# Recognition of PrGVORF18 by an antibody Fv

The target is PrGVORF18 from Betabaculovirus.

Target sequence: MLSLSINVQNNIIPILYVNDKIYFGLTEIQEYFNLTYNNCYIDSFKCGDIVNETTKFDNNKLFITETGLVLLLERKNIHYNCYWFIISIAKNVINSFNNNENNTCDDDAVISILKTIDDNVKIIKDYVTVMPV

Starting Fv, numbered sequentially along each chain: VH: EVQLVQSGAEVKKPGSSVKVSCKASGYTVSEAFVHWVRQAPGQSLEWIGYIHAENGEIDYNQKFKNRATLTVDNPTNTAYMELSSLRSEDTAFYYCVNQLYGEYYWGQGTLVTVSS VL: DIQLTQSPSTLSASVGDRVTITCRASESNIFVSSALSTWFQQKPGKAPKLLMYALEVLGSGVPSRFSGSGSGTEFTLTISSLQPDDFATYYCQQKFPGGISFGQGTKVEVK

Computed backbone of the complex, before any changes:
Amino acid sequence: MLSLSINVQNNIIPILYVNDKIYFGLTEIQEYFNLTYNNCYIDSFKCGDIVNETTKFDNNKLFITETGLVLLLERKNIHYNCYWFIISIAKNVINSFNNNENNTCDDDAVISILKTIDDNVKIIKDYVTVMPV
Amino acid sequence: EVQLVQSGAEVKKPGSSVKVSCKASGYTVSEAFVHWVRQAPGQSLEWIGYIHAENGEIDYNQKFKNRATLTVDNPTNTAYMELSSLRSEDTAFYYCVNQLYGEYYWGQGTLVTVSS
Amino acid sequence: DIQLTQSPSTLSASVGDRVTITCRASESNIFVSSALSTWFQQKPGKAPKLLMYALEVLGSGVPSRFSGSGSGTEFTLTISSLQPDDFATYYCQQKFPGGISFGQGTKVEVK
């Protein structure tokens, strides 16, 4: 289990990684996409129901799954490439923590992570979306 | 009630262009991600690209990037796909597919036949 | 680019059978996630219809006998009890950075 936060364009998004599943903080995802409170129901899960151990998050904090994130984007008419941007960052950060053999401040490990992130961003570059106001 | 009506079948010569229309009713076409997908007879589906006119977003499958042009005409609530430099391999049913708020609406399809 | 392979290509089944169709994405340097997968149903002479999106979410009006599951680069469509209306061709779709790919189709026909 990992509990961490990622920085996506100066927005801090909480992450839980449990049993090979990624969960995203619901409130922060909604804030990132500047979503108003409308009637888009998305299945959400309390932190305390996802994990049985102490995390840095409140047990009542709500999280959504990867499929919940995709469903939110679809129902809010937001392009799926925004999902890829968030998920690429999340997976790269999770992978760096799971590779504990190199969990030192090693320059090569940091460079490898940054290069992987950069490669994924270049694939997505042609569709940078300006969010509706 | 959401409906998509595409223009009729076309017969074209190699080297020419075709422009297929997709008229939407029941919503404003610029709000949707308007995808274009083709299907050669007896074959699978192939994504051409999409346009989201409200956001100003257009993207093409790399295979079609130099030959396809996607547009939207807001006054007529109609999306268009133009494919240039036609070849016999471009013979297919062409579909507009409007992705809107978690729903996918398909036009009836337009058969484009390219032959000498 | 991502190629999708469906298994099986053709399936003979009887009403009431449990049917499973699998879709697998090719190896790639691009992140692929089954969360961005879609299934379409197509009957002869008709346009495809949305069946399922976001891996497991049913399209509007789609019966609950359809379900989806998967992780990573592999995902499945299951029909728990095949009905006469379910004899059709099924296509998987995967969205990825830079594009959208479709599988080659799975024809479900009467045994």
């Amino acid at each position: 289990m990992l509990s961490l936060s990622i920085n996506v364009q100066n927005n801090i998004i909480p992450i839980l990684y449990v049993n090979d599943k990624i969960y995203f903080g619901l409130t922060e995802i909604q804030e990132y996409f500047n979503l108003t409170y409308n009637n888009c129901y998305i299945d959400s899960f309390k932190c305390g129901d996802i994990v049985n151990e102490t995390t840095k998050f409140d047990n009542n904090k709500l999280f959504i799954t990867e499929t919940g994130l995709v469903l939110l984007l679809e129902r809010k008419n937001i392009h799926y490439n925004c999902y890829w941007f968030i998920i690429s960052i999340a997976k790269n950060v999770i992978n760096s923590f799971n590779n504990n053999e190199n969990n030192t401040c090693d320059d090569d490990a940091v460079i490898s992570i940054l290069k992987t992130i950069d490669d994924n961003v270049k694939i997505i570059k042609d569709y940078v979306t300006v969010m509706p106001v | 009630e959401v409906q998509l009506v595409q223009s009729g079948a076309e017969v074209k010569k190699p080297g020419s262009s075709v422009k297929v229309s997709c008229k939407a009713s029941g919503y404003t076409v610029s709000e949707a991600f308007v995808h274009w997908v083709r299907q050669a007879p007896g074959q699978s589906l192939e994504w051409i690209g999409y346009i989201h006119a409200e956001n100003g977003e257009i993207d093409y499958n790399q295979k079609f990037k130099n030959r396809a042009t996607l547009t939207v005409d807001n006054p007529t609530n109609t999306a268009y796909m133009e494919l240039s430099s036609l070849r016999s391999e471009d013979t297919a049913f062409y579909y507009c597919v409007n992705q809107l708020y978690g729903e996918y609406y398909w036009g009836q399809g337009t058969l484009v036949t390219v032959s000498s | 680019d991502i190629q999708l392979t469906q298994s099986p290509s053709t399936l003979s089944a009887s009403v009431g059978d449990r049917v499973t169709i699998t879709c697998r994405a090719s190896e790639s340097n691009i992140f692929v996630s089954s969360a961005l997968s879609t299934w379409f149903q197509q009957k002869p002479g008709k346009a495809p219809k949305l069946l399922m999106y976001a891996l497991e979410v049913l399209g509007s009006g789609v019966p609950s006998r359809f379900s989806g599951s998967g992780s990573g680069t592999e995902f499945t469509l299951t029909i728990s009890s095949l009905q006469p209306d379910d004899f059709a061709t099924y296509y998987c779709q995967q969205k990825f950075p830079g594009g959208i790919s479709f599988g080659q189709g799975t024809k479900v026909e009467v045994k």

All structures and binding effects described here are computed, not measured.

## The rim at target Asn77 and His79

The first mutant carries heavy-chain p.Phe33Tyr, and the prediction is essentially unchanged binding. Phe33 lies in CDR-H1 against target Asn77 and His79, whereas tyrosine keeps only the His79 contact. Light-chain Phe31 also leaves target Ser88. The added hydroxyl finds no hydrogen-bond partner on the target, and the starting design remains the parent sequence.

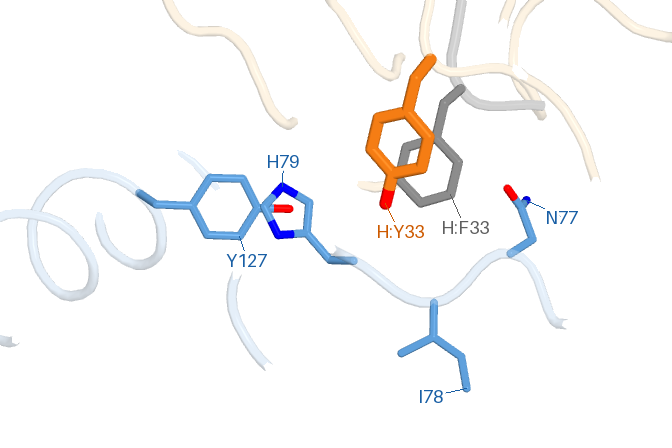
Heavy-chain p.Phe33Tyr beside target Asn77, Ile78 and His79, with the old side chain gray, the new one orange and target residues blue. The close-ups each come from a single predicted structure, whose polar contacts are dashed; the discussion ignores those that don't recur across predictions.

Here heavy-chain p.Glu31Asp/p.Phe33Tyr is examined, and predicted binding is diminished. The shorter Asp31 keeps the backbone hydrogen bond to target Asn77, and Tyr33 again meets only His79. Farther away, light-chain Phe96 and Gly99 lose their backbone bonds to target Tyr80. Since Tyr33 alone is tolerated, the cost probably comes from Asp31 or the pairing, though the local contacts do not show how.

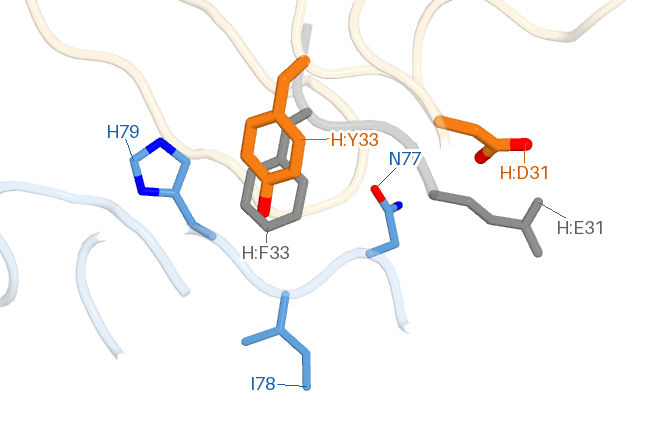
Heavy-chain p.Glu31Asp/p.Phe33Tyr near target Asn77, Ile78 and His79.

## The edges of the helical face

Following heavy-chain p.Tyr104Asn/light-chain p.Ile30Tyr, the target is expected to be bound about as well as by the parent sequence. Heavy-chain Tyr104 only grazes target Glu74, and asparagine makes no lasting contact. In CDR-L1, Tyr30 exchanges a faint contact with target Ile123 for packing against Asn92, while light-chain Pro97 gains target Tyr127. These seem to be peripheral trades, and neither mutation is kept.

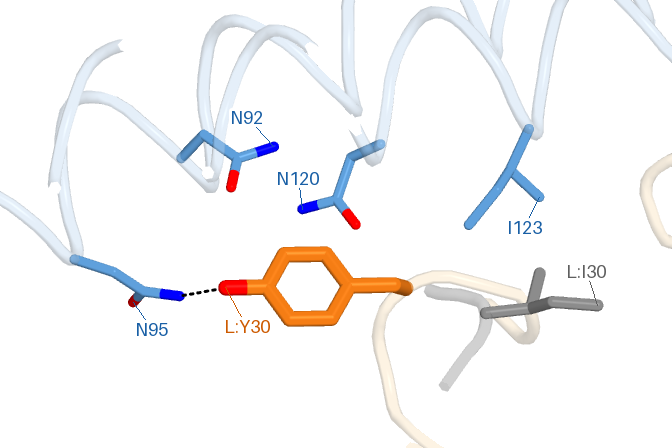
Light-chain p.Ile30Tyr among target Asn92, Asn95, Asn120 and Ile123.

If light-chain p.Val57Thr/p.Gly99Tyr is introduced, binding is predicted to improve. Threonine, branched like valine, preserves the CDR-L2 contact with target Leu71. Tyr99 in CDR-L3 has no stable target contact, and the backbone bonds from light-chain positions 96 and 99 to target Tyr80 disappear. However, light-chain Ile30 now meets target Ser88 and forms a backbone hydrogen bond with Lys91, and heavy-chain Glu57 reaches target His79. The benefit may be indirect and cannot be assigned to either mutation. This mutant becomes the parent sequence.

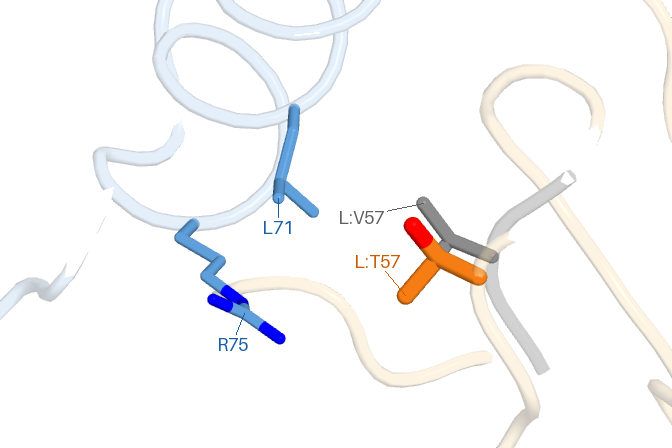
Light-chain p.Val57Thr beside target Leu71 and Arg75.

## CDR-H2 and the flanking loops

For heavy-chain p.Tyr50Gln, the prediction is no appreciable effect on binding. Tyr50 both leans on target His79 and hydrogen-bonds to it; glutamine retains only the bond. Heavy-chain Glu57 loses target His79, and light-chain Ile30 its bond to target Lys91. The ring appears dispensable when a polar group can still reach the histidine. The parent sequence stays.

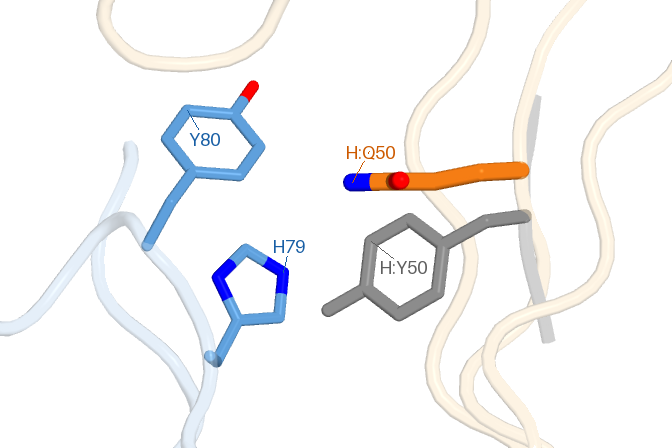
Heavy-chain p.Tyr50Gln near target His79 and Tyr80.

The combination heavy-chain p.Asp59Tyr/light-chain p.Ala35His greatly diminishes predicted binding. Tyr59 turns a marginal contact with target Tyr127 into a hydrogen bond to its backbone. Light-chain Ala35 rests against target Glu66 and Thr67, and histidine keeps the former contact while bonding to the latter. Yet light-chain Ser33 loses its bond to target Glu66, and light-chain Ile30 leaves target Lys91. Histidine may crowd a site suited to a methyl group, although the mutations are not separated. New hydrogen bonds evidently do not guarantee a better interface.

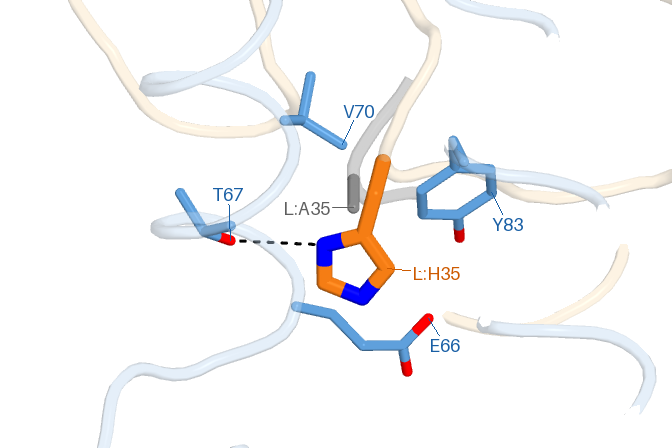
Light-chain p.Ala35His among target Glu66, Thr67, Val70 and Tyr83.

With heavy-chain p.Leu100Tyr/light-chain p.Phe31Leu, the Fv is expected to match the parent sequence. Heavy-chain position 100 merely brushes target Asn77 with either side chain. Light-chain Phe31 covers target Trp84, Asn120, Ile123 and Ile124, and the smaller leucine retains Trp84 and Ile123, which may be hydrophobic cover enough. Other shifts run both ways: heavy-chain Tyr101 gains a backbone bond to target Asn77, while heavy-chain Tyr50 loses its bond to target His79. Neither mutation is retained.

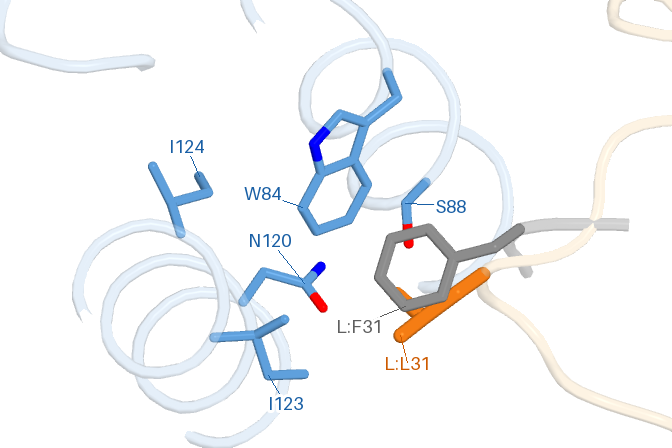
Light-chain p.Phe31Leu near target Trp84, Ser88, Asn120, Ile123 and Ile124.

## The patch around target Val70 and Glu74

If light-chain p.Leu36Ser/p.Leu55Phe is introduced, binding is predicted to weaken sharply. In the parent sequence, Leu36 of CDR-L1 nestles among target Val70, Tyr80, Tyr83 and Trp84, while Leu55 hardly reaches target Thr67. The mutant cannot be placed reliably on the target, so its contacts are unknown. A small, polar serine would plausibly leave the hydrophobic patch unfilled, though Phe55 may contribute.

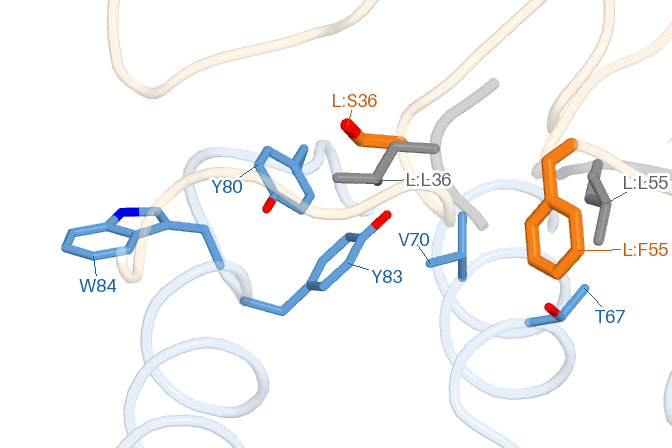
Light-chain p.Leu36Ser/p.Leu55Phe with target Thr67, Val70, Tyr80, Tyr83 and Trp84.

For heavy-chain p.Tyr104Glu/light-chain p.Leu36Thr, the prediction is much weaker binding, again without a trustworthy bound arrangement. In the current parent sequence, heavy-chain Tyr104 lies against target Glu74 and hydrogen-bonds to it, so glutamate could bring like charges together. Threonine at light-chain position 36 offers the aromatic patch less nonpolar surface than leucine. Either change could account for the loss.

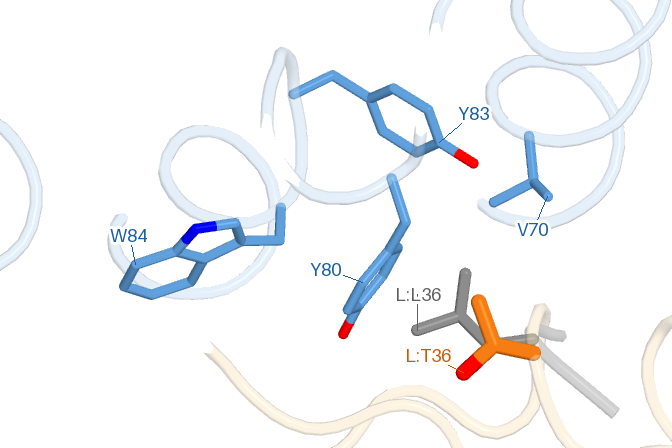
Light-chain p.Leu36Thr with target Val70, Tyr80, Tyr83 and Trp84.

## The heavy-chain loops and their light-chain neighbors

Here heavy-chain p.Asp59Leu is examined, and predicted binding is practically unaffected. Leucine settles against target Tyr127, which aspartate scarcely reaches, but heavy-chain Phe33 loses its packing and Tyr50 its hydrogen bond with target His79. The gain and losses may cancel, and the parent sequence stands.

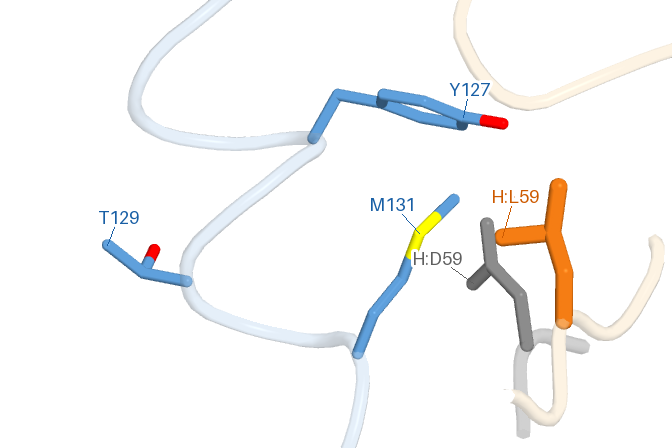
Heavy-chain p.Asp59Leu near target Tyr127, Thr129 and Met131.

Following heavy-chain p.Tyr101Ile, the target is expected to be bound less well. The CDR-H3 tyrosine spans target Lys76 and Asn77, whereas isoleucine contacts Arg75 instead. Heavy-chain Gly102 and Tyr104 both lose their hydrogen bonds to target Glu74, suggesting that Tyr101 helps seat the loop at the end of the helix.

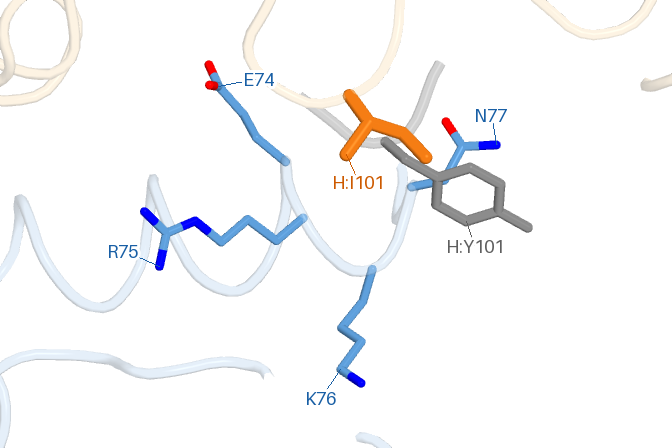
Heavy-chain p.Tyr101Ile beside target Glu74, Arg75, Lys76 and Asn77.

If light-chain p.Phe96Tyr is introduced, modelled binding stays about the same. Phe96 in CDR-L3 skims target Trp84, and tyrosine adds only a faint contact with target Tyr80. So loosely engaged a ring apparently gains little from a hydroxyl, and the mutation is not kept.

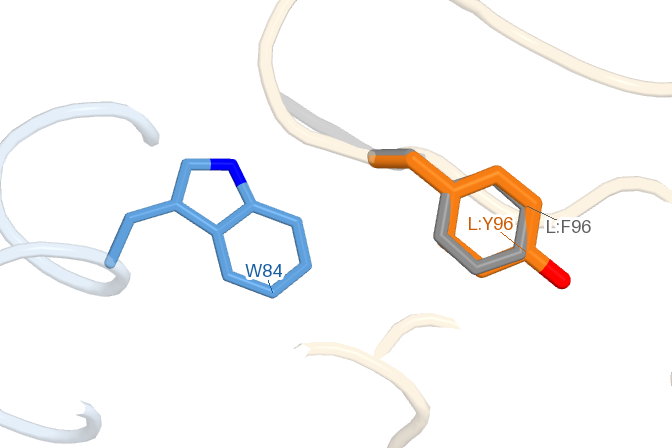
Light-chain p.Phe96Tyr near target Trp84.

For light-chain p.Ser33Val/p.Leu36Trp, the prediction is a large loss of binding, with no dependable model of the complex. Valine cannot make the side-chain hydrogen bond that Ser33 offers target Glu66, and tryptophan may be too bulky for the leucine site. Every mutant lacking light-chain Leu36 fares much worse, which implicates that residue, although each carries a second mutation.

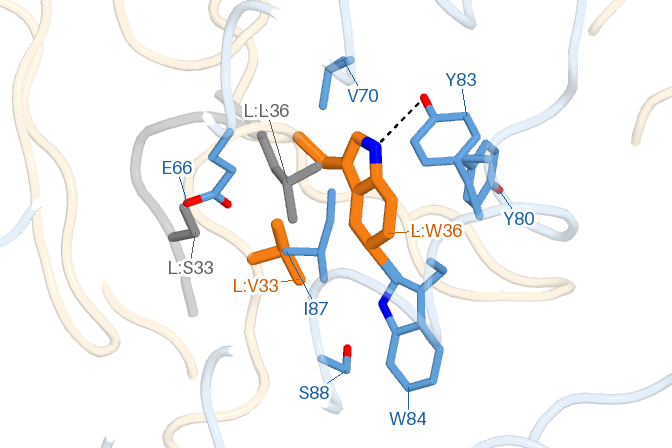
Light-chain p.Ser33Val/p.Leu36Trp with target Glu66, Val70, Tyr80, Tyr83 and Trp84.

The mutation heavy-chain p.Leu100Arg leaves predicted binding about level. Arginine, like leucine and tyrosine before it, stays at the fringe of target Asn77, and heavy-chain Glu57 slips from target His79. The position seems tolerant because it engages so little of the target. The parent sequence is unchanged.

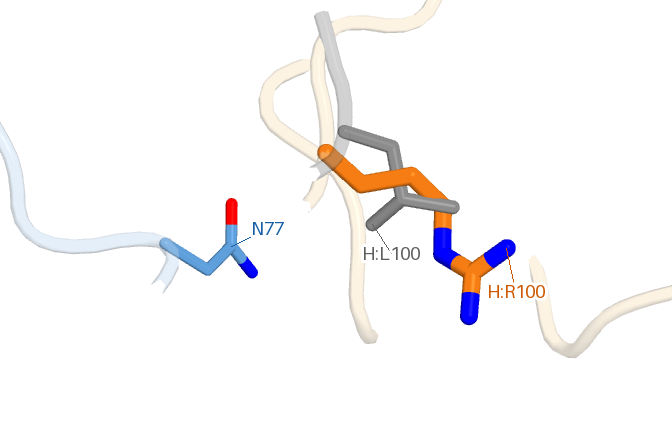
Heavy-chain p.Leu100Arg near target Asn77.

With heavy-chain p.Tyr101Phe/light-chain p.Ala54Ser, binding is expected to fall below that of the parent sequence. Phe101 keeps target Asn77 and adds a backbone bond to it, but loses Lys76. Light-chain Ser54 trades the alanine's contact with target Leu71 for Val70 and a bond to the Thr67 backbone. Light-chain Ile30 and Phe96 gain backbone bonds, while heavy-chain Tyr50 and Tyr104 lose their bonds to target His79 and Glu74, respectively. Both replacements of Tyr101 thus give up Lys76 and disturb Glu74, hinting that the whole tyrosine matters, though Ser54 may share the cost here.

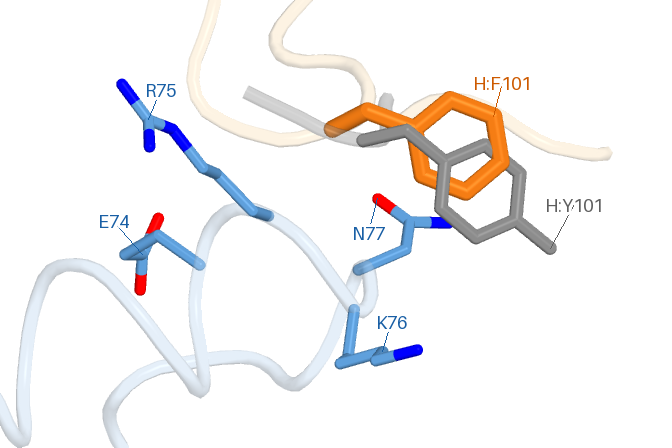
Heavy-chain p.Tyr101Phe beside target Glu74, Arg75, Lys76 and Asn77.

If light-chain p.Gly98Asn is introduced, binding is predicted to strengthen. Gly98 in CDR-L3 only grazes target Tyr127, whereas asparagine hydrogen-bonds to target Asn81 through both backbone and side chain. Amides can donate and accept hydrogen bonds, so this pairing plausibly anchors the loop. Light-chain Ser33 also gains packing against target Tyr83 and Trp84, and light-chain Ala35 against Tyr83. These gains appear to outweigh the departure of light-chain Ile30 from target Ser88 and Lys91, and of heavy-chain Glu57 from target His79. The mutation is kept.

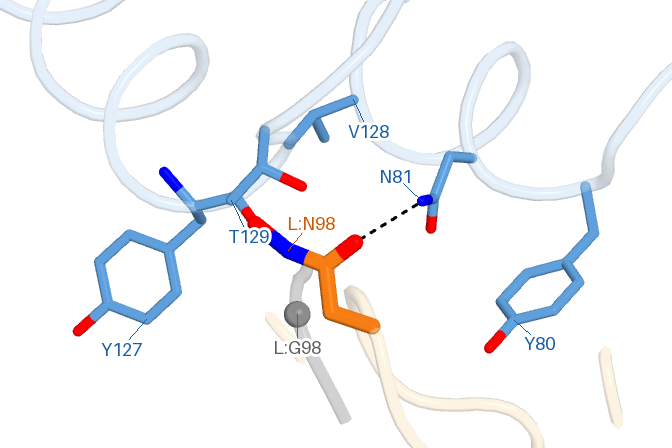
Light-chain p.Gly98Asn near target Tyr80, Asn81 and Tyr127.

## The assembled interface

The best design carries light-chain p.Val57Thr/p.Gly98Asn/p.Gly99Tyr and the original heavy chain. It is predicted to bind far better than the starting Fv, with a confidently modelled interface in which light-chain Phe96 and Tyr99 form backbone bonds to target Tyr80.

Final sequence: VH: EVQLVQSGAEVKKPGSSVKVSCKASGYTVSEAFVHWVRQAPGQSLEWIGYIHAENGEIDYNQKFKNRATLTVDNPTNTAYMELSSLRSEDTAFYYCVNQLYGEYYWGQGTLVTVSS VL: DIQLTQSPSTLSASVGDRVTITCRASESNIFVSSALSTWFQQKPGKAPKLLMYALETLGSGVPSRFSGSGSGTEFTLTISSLQPDDFATYYCQQKFPNYISFGQGTKVEVK

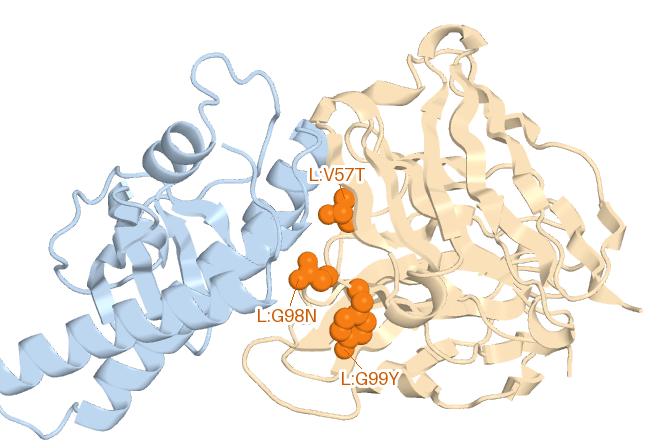
The final complex, with the target pale blue, the binder pale orange and side chains that differ from the start shown as orange spheres.

The predictions favor a medium-sized hydrophobic side chain, light-chain Leu36, against target Val70, Tyr80, Tyr83 and Trp84, with small light-chain Ser33 and Ala35 alongside. They favor an amide at light-chain position 98 for target Asn81, and light-chain Thr57 and Tyr99 as a pair. Target Glu74 is met by a salt bridge from light-chain Lys95 and hydrogen bonds from heavy-chain Gln99, Gly102 and Tyr104. Nearby, tyrosine is preferred at heavy-chain position 101 for target Lys76 and Asn77, while target His79 accepts an aromatic ring at heavy-chain position 33 and a hydrogen-bonding side chain at 50.

Heavy-chain position 100 and light-chain position 96 tolerate the changes tried but gain nothing. The predictions disfavor replacing heavy-chain Tyr101 and, on the evidence of double mutants, polar or oversized residues at light-chain position 36, bulk at light-chain position 35, aspartate at heavy-chain position 31, and an acidic side chain facing target Glu74.